# Mutating a minibinder against a TFIIB-type zinc ribbon-containing protein

Target, a TFIIB-type zinc ribbon-containing protein: MSPAPTRFRDPRSTKYDFTDSVLVRCPRCTRIAHVEVQRTAEQGPSARLFAPRRLVCRACGLSRTWQGRSIEFSGGSHMQARDPYFRLPLWLQVETRHGGLWAYSLEQLELLRQFVGASLRERAPWYDTGQKMTYVARLPAWVKSAKNRDEVLSAIERLRALVVTAG

Starting minibinder: MKKEYIIEYDGKPLKVIFDYDEEYGRYTLTLITPKGNKIEKTEDGEIEDEEEIEDVVREHFKEFSKALLSAD

In silico complex, binder last:
């Protein structure tokens, strides 16, 4: 089936907009766990960055609170991706021949899928210089390359499957 | 390679730590406020001179300035 042509419109999200809800590997039972912000959406994204987080694993009942002043973002190739607060391994990560592919959440993964799957790669007027720091603008070159589209989409589906099979 | 310095931010000192690992071609940038709020970010990237370090610091400062201000 050949869907209608699609054009990706950058929503101008930063990766920091995705730290309110993060899927991680539980440090006690290794099953899926959640790191969630405790503050309401009334705070702006920047103010929420340092807001308290709660780790909850429904599989084993583990619950922890983060109330700190130090946030660490993972980013290097060949490094295990970890959440910025508890430093636990991300649930949504997979190795490819080009490097690691990861996401904090299914929401972030869907934005990545939309970007990679778009049939149009033209620059829109809003891609001018002020957009360098958006999540999609800062993706690695191999993720952004049209020649790797099918491989990256396959990796994205592997990541989604990790949540479907989580026990 | 490791560089530490102070920049002025809204009349307050902001500590900047830049740590480049030549072996792996990656760096860690740390920004620390006087009250101890800290953001640390590790990225892949080759760094060859001081101007590139300043560019990295400037870009991340723009990105994190609101969060650092709100954590005052």
């Amino acid at each position: 089936m050949s869907p209608a042509p699609t054009r990706f419109r950058d929503p101008r999200s930063t990766k920091y907009d995705f730290t309110d809800s993060v899927l991680v590997r539980c440090p006690r039972c290794t099953r899926i766990a959640h790191v969630e912000v405790q503050r309401t959406a009334e705070q702006g994204p920047s103010a929420r960055l340092f807001a308290p987080r709660r780790l909850v694993c429904r599989a084993c009942g583990l619950s922890r609170t983060w109330q700190g002043r130090s946030i660490e973002f993972s980013g290097g190739s060949h490094m295990q991706a970890r959440d910025p607060y508890f430093r636990l391994p991300l649930w949504l990560q997979v190795e490819t021949r080009h490097g690691g592919l990861w996401a904090y959440s299914l929401e972030q993964l869907e934005l990545l899928r939309q970007f990679v799957g778009a049939s149009l790669r033209e620059r829109a007027p809003w891609y001018d210089t002020g957009q360098k720091m958006t999540y999609v603008a800062r993706l690695p070159a191999w993720v952004k390359s049209a020649k790797n589209r099918d491989e990256v989409l396959s990796a994205i589906e592997r990541l989604r499957a990790l949540v479907v099979t989580a026990g | 390679m490791k560089k530490e310095y102070i920049i002025e931010y809204d009349g307050k000192p902001l500590k900047v730590i830049f740590d480049y690992d030549e072996e792996y071609g990656r760096y860690t940038l740390t920004l620390i406020t006087p009250k101890g709020n800290k953001i640390e970010k590790t990225e892949d990237g080759e760094i060859e001179d001081e101007e590139e370090i300043e560019d990295v610091v400037r870009e991340h400062f723009k990105e994190f300035s609101k969060a650092l201000l709100s954590a005052d």

Every complex described here is a model, and every binding outcome is a prediction drawn from those models rather than a measurement.

## E40H + K66Q

E40H + K66Q gives a predicted loss against the starting design, which remains the baseline, the best design so far.

Binder E40, in strand 4, forms backbone hydrogen bonds with target I71 and F73 and lies against the similarly charged target E72. Histidine keeps the backbone bonds, removes the charge clash and adds a hydrogen bond to target S70. Binder position 66, in the helix, only grazes target S46 before and after. These local changes do not explain the loss, although binder K41, D44 and A67 each give up some packing.

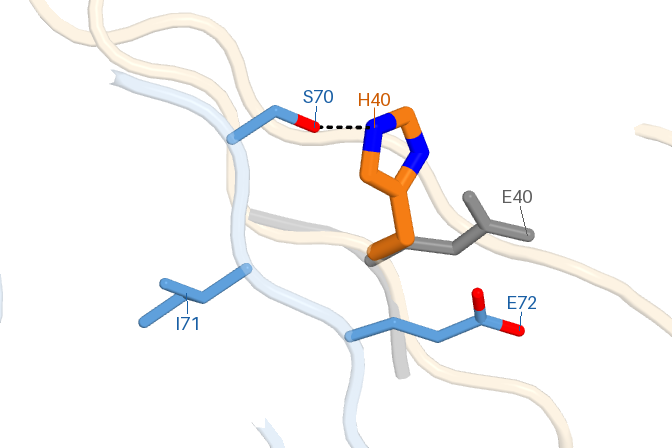
E40H beside target S70, I71 and E72, with the old side chain in gray, the new one in orange and target residues in blue. Only one of the repeated predictions is pictured each time, with dashes for its possible hydrogen bonds; the text counts only contacts that most of the models share.

## E52D

E52D leaves predicted binding about the same, and the baseline stays. Neither acid makes lasting contact with the target from this helix position, so shortening the side chain plausibly matters little.

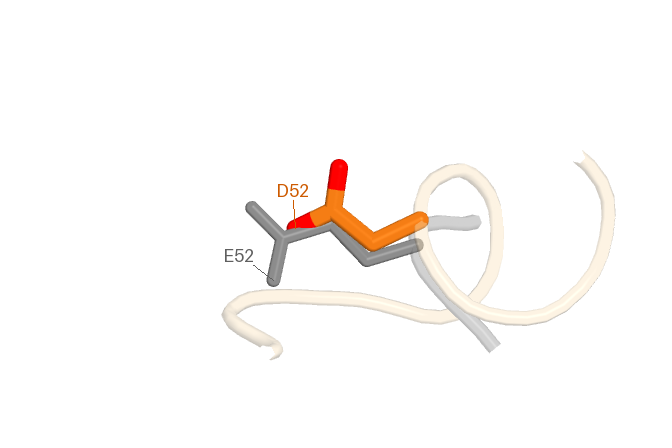
E52D, with no target residue near enough to be drawn.

## F64L + A67S

With F64L + A67S, predicted binding is essentially unchanged, so neither mutation is kept. In the binder helix, F64 rests against target Y16 and F73, while the smaller leucine reaches only Y16. Binder A67 touches target S46 and L49, and serine retains L49. This patch appears to tolerate somewhat less packing, at least with position 64 still hydrophobic.

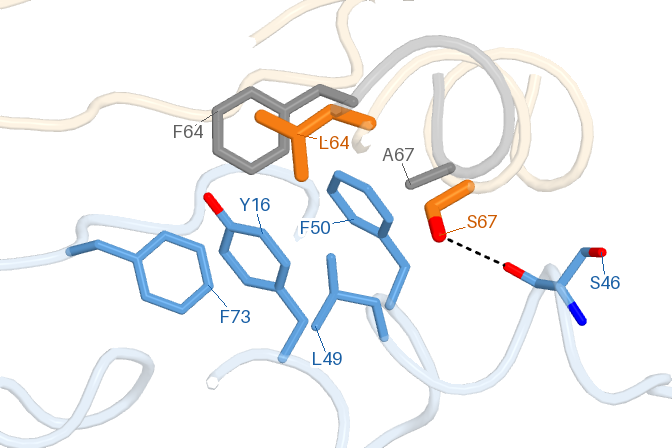
F64L + A67S among target Y16, S46, L49, F50 and F73.

## K35A

K35A is predicted to diminish binding and is dropped. This binder loop residue hydrogen-bonds to target R69 through its backbone, as alanine also does, so the direct contact offers no explanation. The cost may be indirect, since binder E63 loses its hydrogen bond to target Y16, binder F64 leaves target F73, and binder A71 leaves target F50.

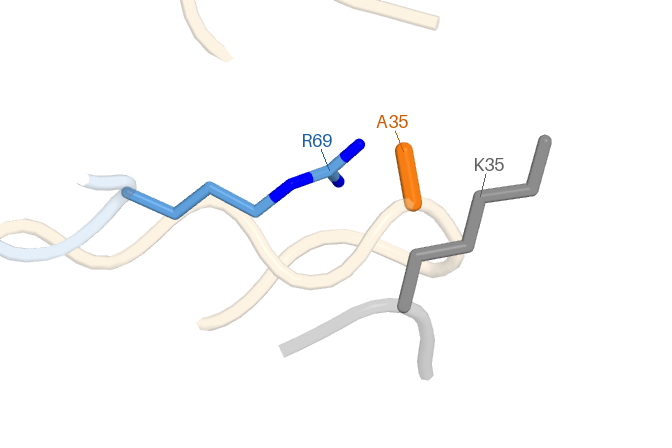
K35A next to target R69.

## E40I + E54K

E40I + E54K produces a predicted gain and becomes the baseline.

Binder I40 preserves the backbone bonds to target I71 and F73 and lies against target E72 without repelling it. Its β-branched side chain also suits a strand. Charge removal is probably not the whole story, because the E40H variant also removed that charge and fared poorly. Binder position 54, in the helix, stays clear of the target with either residue. E40I is the likelier contributor, but neither mutation is tested alone.

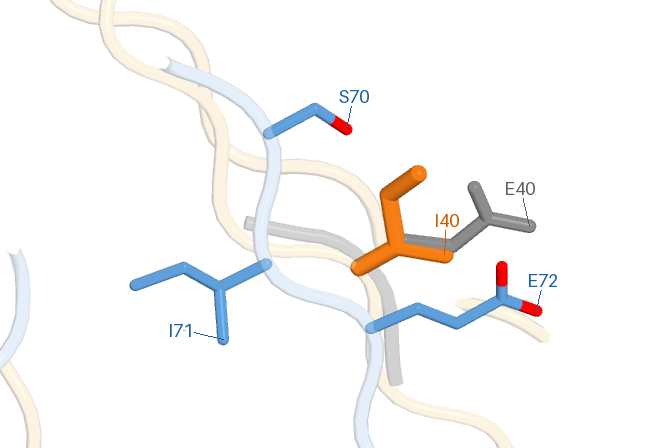
E40I alongside target S70, I71 and E72.

## D44N

D44N makes a poorer predicted binder, and aspartate stays. From strand 4, binder D44 nestles against target G76 and S77 and hydrogen-bonds with S77, including its backbone. Asparagine still bonds to S77 but loses the backbone bond and the packing. A carboxylate is a strong acceptor for backbone NH groups, which may be why the similarly sized amide is a poor substitute at this target loop.

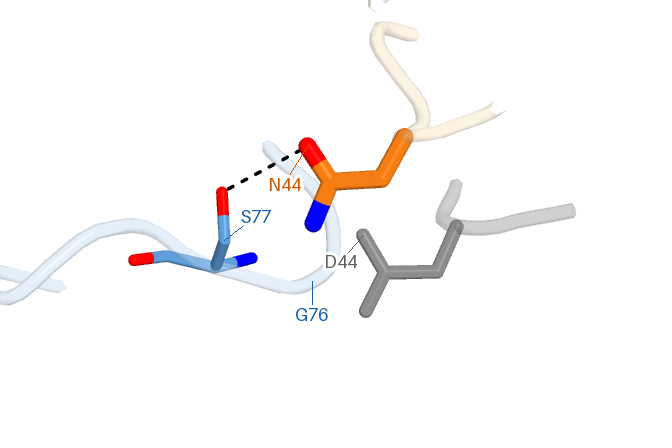
D44N at target G76 and S77.

## K41V

K41V is predicted to boost binding, and it joins the baseline.

Binder K41, in strand 4, touches target F73 but brings a positive charge close to target K15 and R138. Valine keeps the F73 contact and removes that repulsion. Nearby, binder E43 gains a salt bridge with target K15, and binder T42 now meets target M79. The likely lesson is that this positive patch favors a neutral residue at 41, leaving the binder's acid free to pair with it.

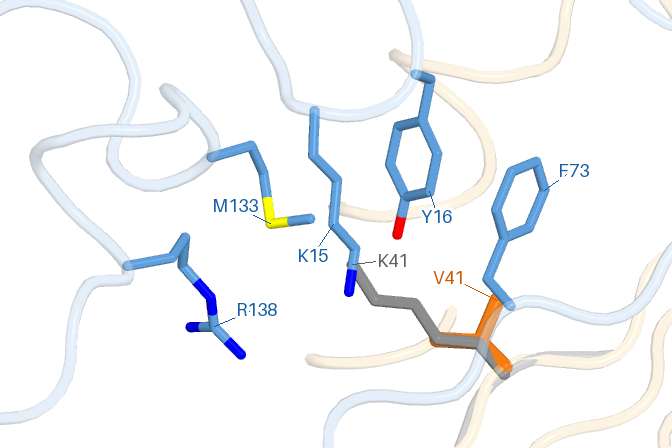
K41V with target K15, Y16, F73, M133 and R138.

## Y24Q + K66M

Y24Q + K66M brings no appreciable predicted change and is set aside. Binder loop position 24 has no persistent partner with either residue. At binder position 66, a glancing contact with target A47 gives way to one with target S46. Methionine probably finds too little surface there for its hydrophobicity to pay off.

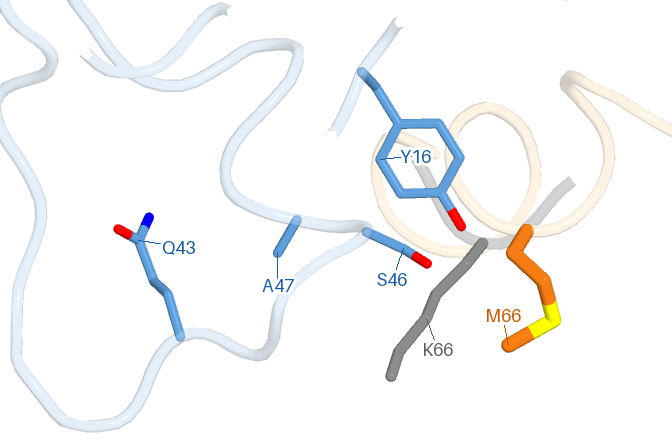
K66M near target Y16, Q43, S46 and A47.

## L68H

For L68H the result is a predicted loss, so the baseline keeps leucine. Binder L68, late in the helix, lies against target F50, whereas histidine contacts target Y16 instead. Other helix contacts disappear: binder E63 with target Y16, binder F64 with target F73, and binder A67 with target L49. A polar ring may seat the helix less well on this hydrophobic surface.

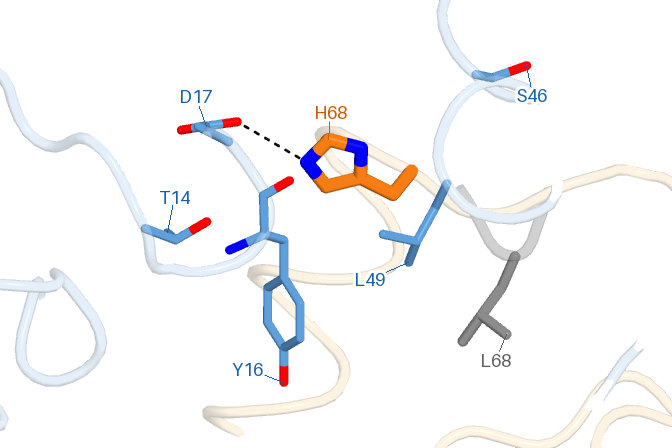
L68H, with the old binder overlaid on the new pose, near target T14, Y16, D17, S46 and L49.

## E59K + S70T

E59K + S70T is about as good a predicted binder as the baseline, which is retained. Binder helix position 59 touches target M133 with either charge, suggesting that the contact relies on the side chain's hydrocarbon stem. Threonine at binder position 70 firms up a marginal contact with target A47, with no evident net benefit.

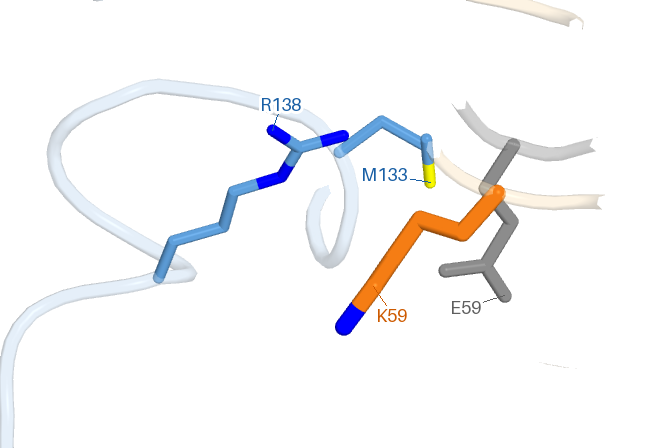
E59K beside target M133 and R138.

## F64K + K66S

F64K + K66S is predicted to diminish binding and is not carried forward.

Binder F64 fits among target Y16, L49 and F73. Lysine trades that packing for a salt bridge with target D17, while serine at binder position 66 gives up only a faint touch on target A47. Since the variants with L64 or M66 hold their ground, the likeliest cause is a charge placed in a hydrophobic cluster, though the paired mutations leave this unproven.

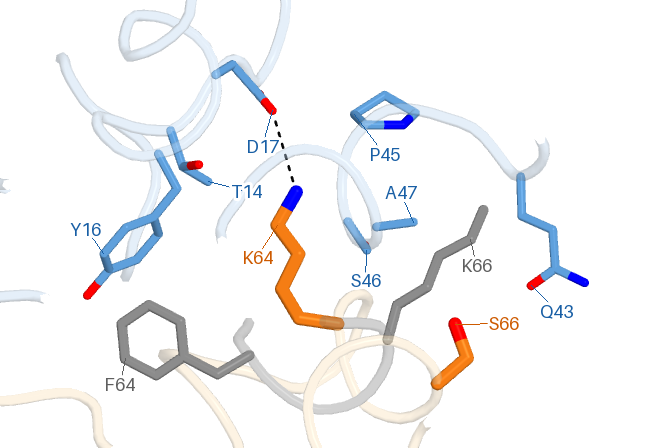
F64K + K66S with target T14, Y16, D17, Q43, P45, S46 and A47.

## T42V + E63I

A predicted gain follows from T42V + E63I, and both mutations enter the baseline.

Valine at binder position 42, in strand 4, keeps the backbone bond to target F73 and the contact with target M79. It loses the backbone bond to target G75 but adds packing against target S74. In the binder helix, I63 meets the same target residues as glutamate did: T14, Y16 and M133. Both mutations put a nonpolar side chain where a polar one was pressed against the target, which plausibly makes burial more favorable. Their separate shares are unknown.

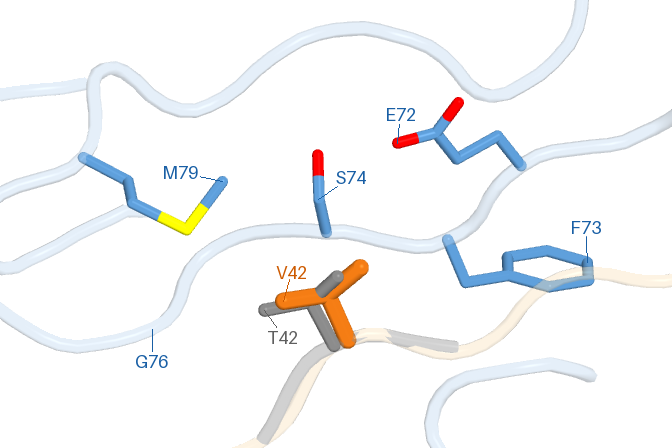
T42V with target E72, F73, S74, G76 and M79.

## Y24T

Y24T has little effect on predicted binding, and tyrosine is retained. In the current baseline, binder Y24 reaches from its loop to target H78, which threonine does not. Binder R26 also loses its hydrogen bond to the backbone of target S77. These contacts seem to be dispensable.

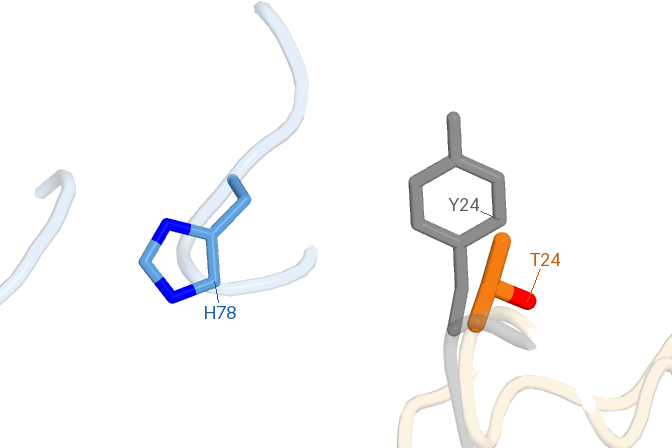
Y24T near target H78.

## L68P + S70G

L68P + S70G yields a poorer predicted binder and is discarded. Both binder positions now touch the target only lightly. Proline brushes target S46 and A47 where leucine brushed F50, and glycine loses serine's faint contacts with target Q43 and A47. Proline and glycine both tend to destabilize helices, so a disturbed helix is a reasonable inference. Consistent with that, binder F64 loses contact with target F73.

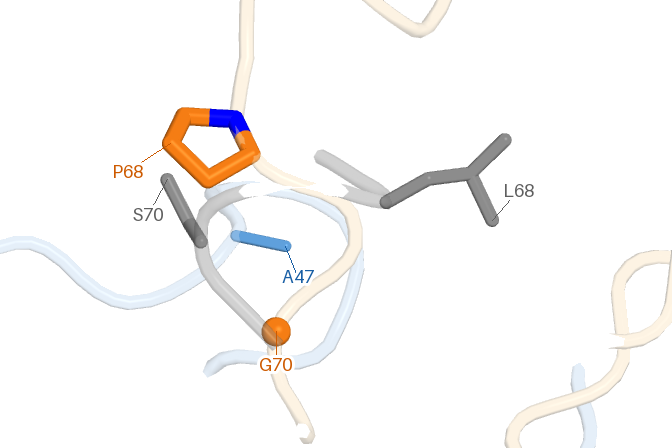
L68P + S70G, with the old binder overlaid on the new pose, near target A47.

## K38D

Predicted binding holds steady with K38D, and the baseline does not change. Binder K38, in strand 4, forms backbone bonds with target R69 and I71 and leans on target S70. Aspartate keeps these contacts and adds a hydrogen bond to that serine. Tolerance of a charge reversal suggests that the backbone pairing matters more here than the sign of the charge.

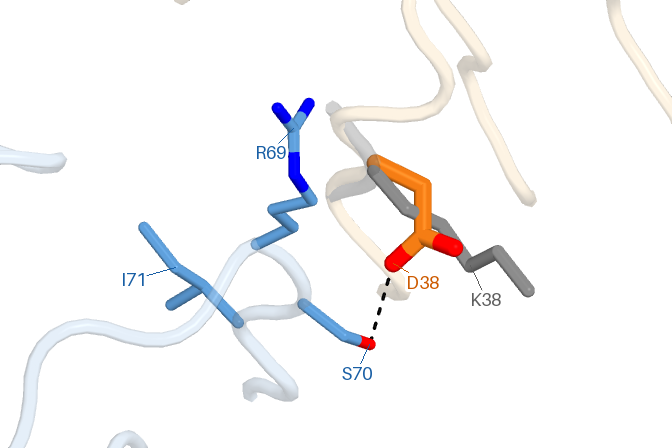
K38D alongside target R69, S70 and I71.

## I39T

I39T leads to a predicted loss, so isoleucine stays.

Binder I39, in strand 4, sits against target F50 and F73. With threonine, the binder docks differently: position 39 takes up the backbone bonds to target R69 and I71 previously made by binder K38, and binder I40 turns toward target Y16 and F50. Binder Y24, R26 and Y27 lose contacts. The strand pairing appears to slip by a residue, suggesting that hydrophobic packing at 39 helps set its register.

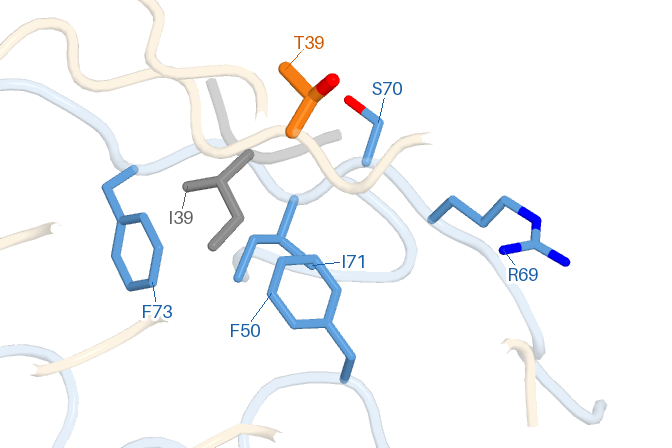
I39T with target F50, R69, S70, I71 and F73.

## E59R

E59R shows neither a clear predicted gain nor a loss, and it is not adopted. Arginine in the binder helix preserves the contact with target M133 but brings a positive charge near target R138. Unlike the charge at binder position 41, this one seems to cost little, perhaps because it can turn toward solvent.

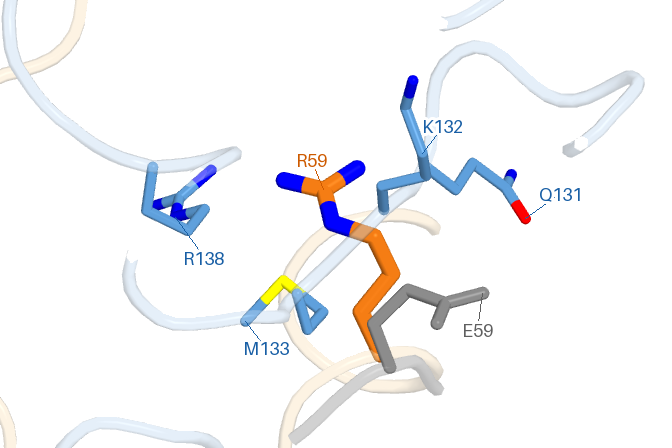
E59R near target Q131, K132, M133 and R138.

## K38L + E59A

K38L + E59A causes a large predicted loss, and the baseline stands.

The binder settles into a different position. Binder L38 lies against target I71 and F73 and no longer makes the backbone bonds, while binder N37 now pairs with target R69. Binder Y24, R26 and Y27 again lose contacts. Binder A59 still touches target M133. Leucine may draw the strand out of register by seeking the hydrophobic patch, which neither lysine nor aspartate would favor, but a contribution from E59A cannot be excluded.

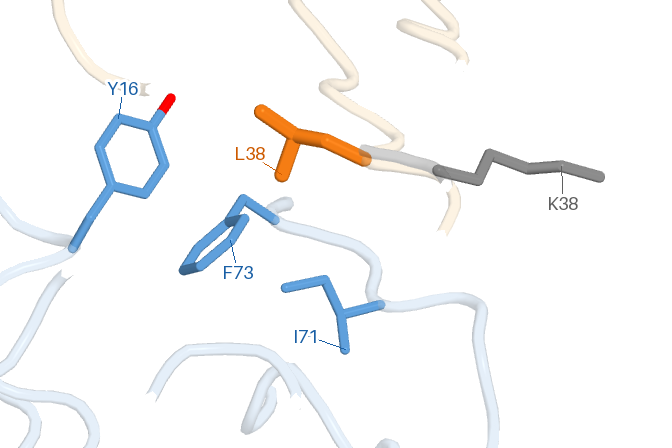
K38L, with the old binder overlaid on the new pose, beside target Y16, I71 and F73.

## The final design

The best design carries E40I + K41V + T42V + E54K + E63I. It is a far better predicted binder than the start, and its interface is modeled with confidence.

Final minibinder: MKKEYIIEYDGKPLKVIFDYDEEYGRYTLTLITPKGNKIIVVEDGEIEDEEEIKDVVREHFKIFSKALLSAD

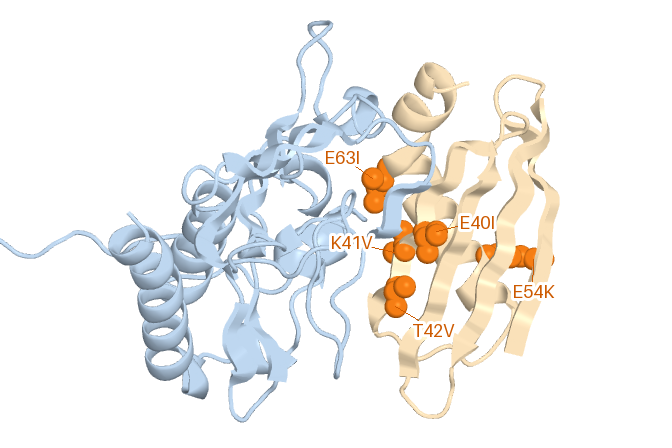
The whole final complex, with the target in pale blue, the binder in pale orange and side chains that differ from the start as orange spheres.

## What this target wants from a binder

The predictions favor a binder strand whose positions 38, 40 and 42 pair through the backbone with target R69, I71 and F73. Binder position 38 accepts either charge, while I39 supplies hydrophobic packing against target F50 and F73. Nonpolar, β-branched residues are favored at 40 to 42, with the clearest evidence for V41. The strand then calls for acids: binder E43 faces target K15 and R138, and binder D44 grips the target loop at G76 and S77.

On the binder helix, the models favor hydrophobic residues at 63, against target T14, Y16 and M133, and at 64, against target Y16, L49 and F73. Leucine is preferred at 68. Binder positions 24, 52 and 59 appear more forgiving, and lysine is best retained at 35, for reasons that remain unclear.

The predictions argue against a positive charge at binder position 41, threonine at 39, asparagine at 44 and histidine at 68. On the evidence of paired mutations, they also caution against leucine at 38, histidine at 40, lysine at 64, and proline or glycine late in the helix.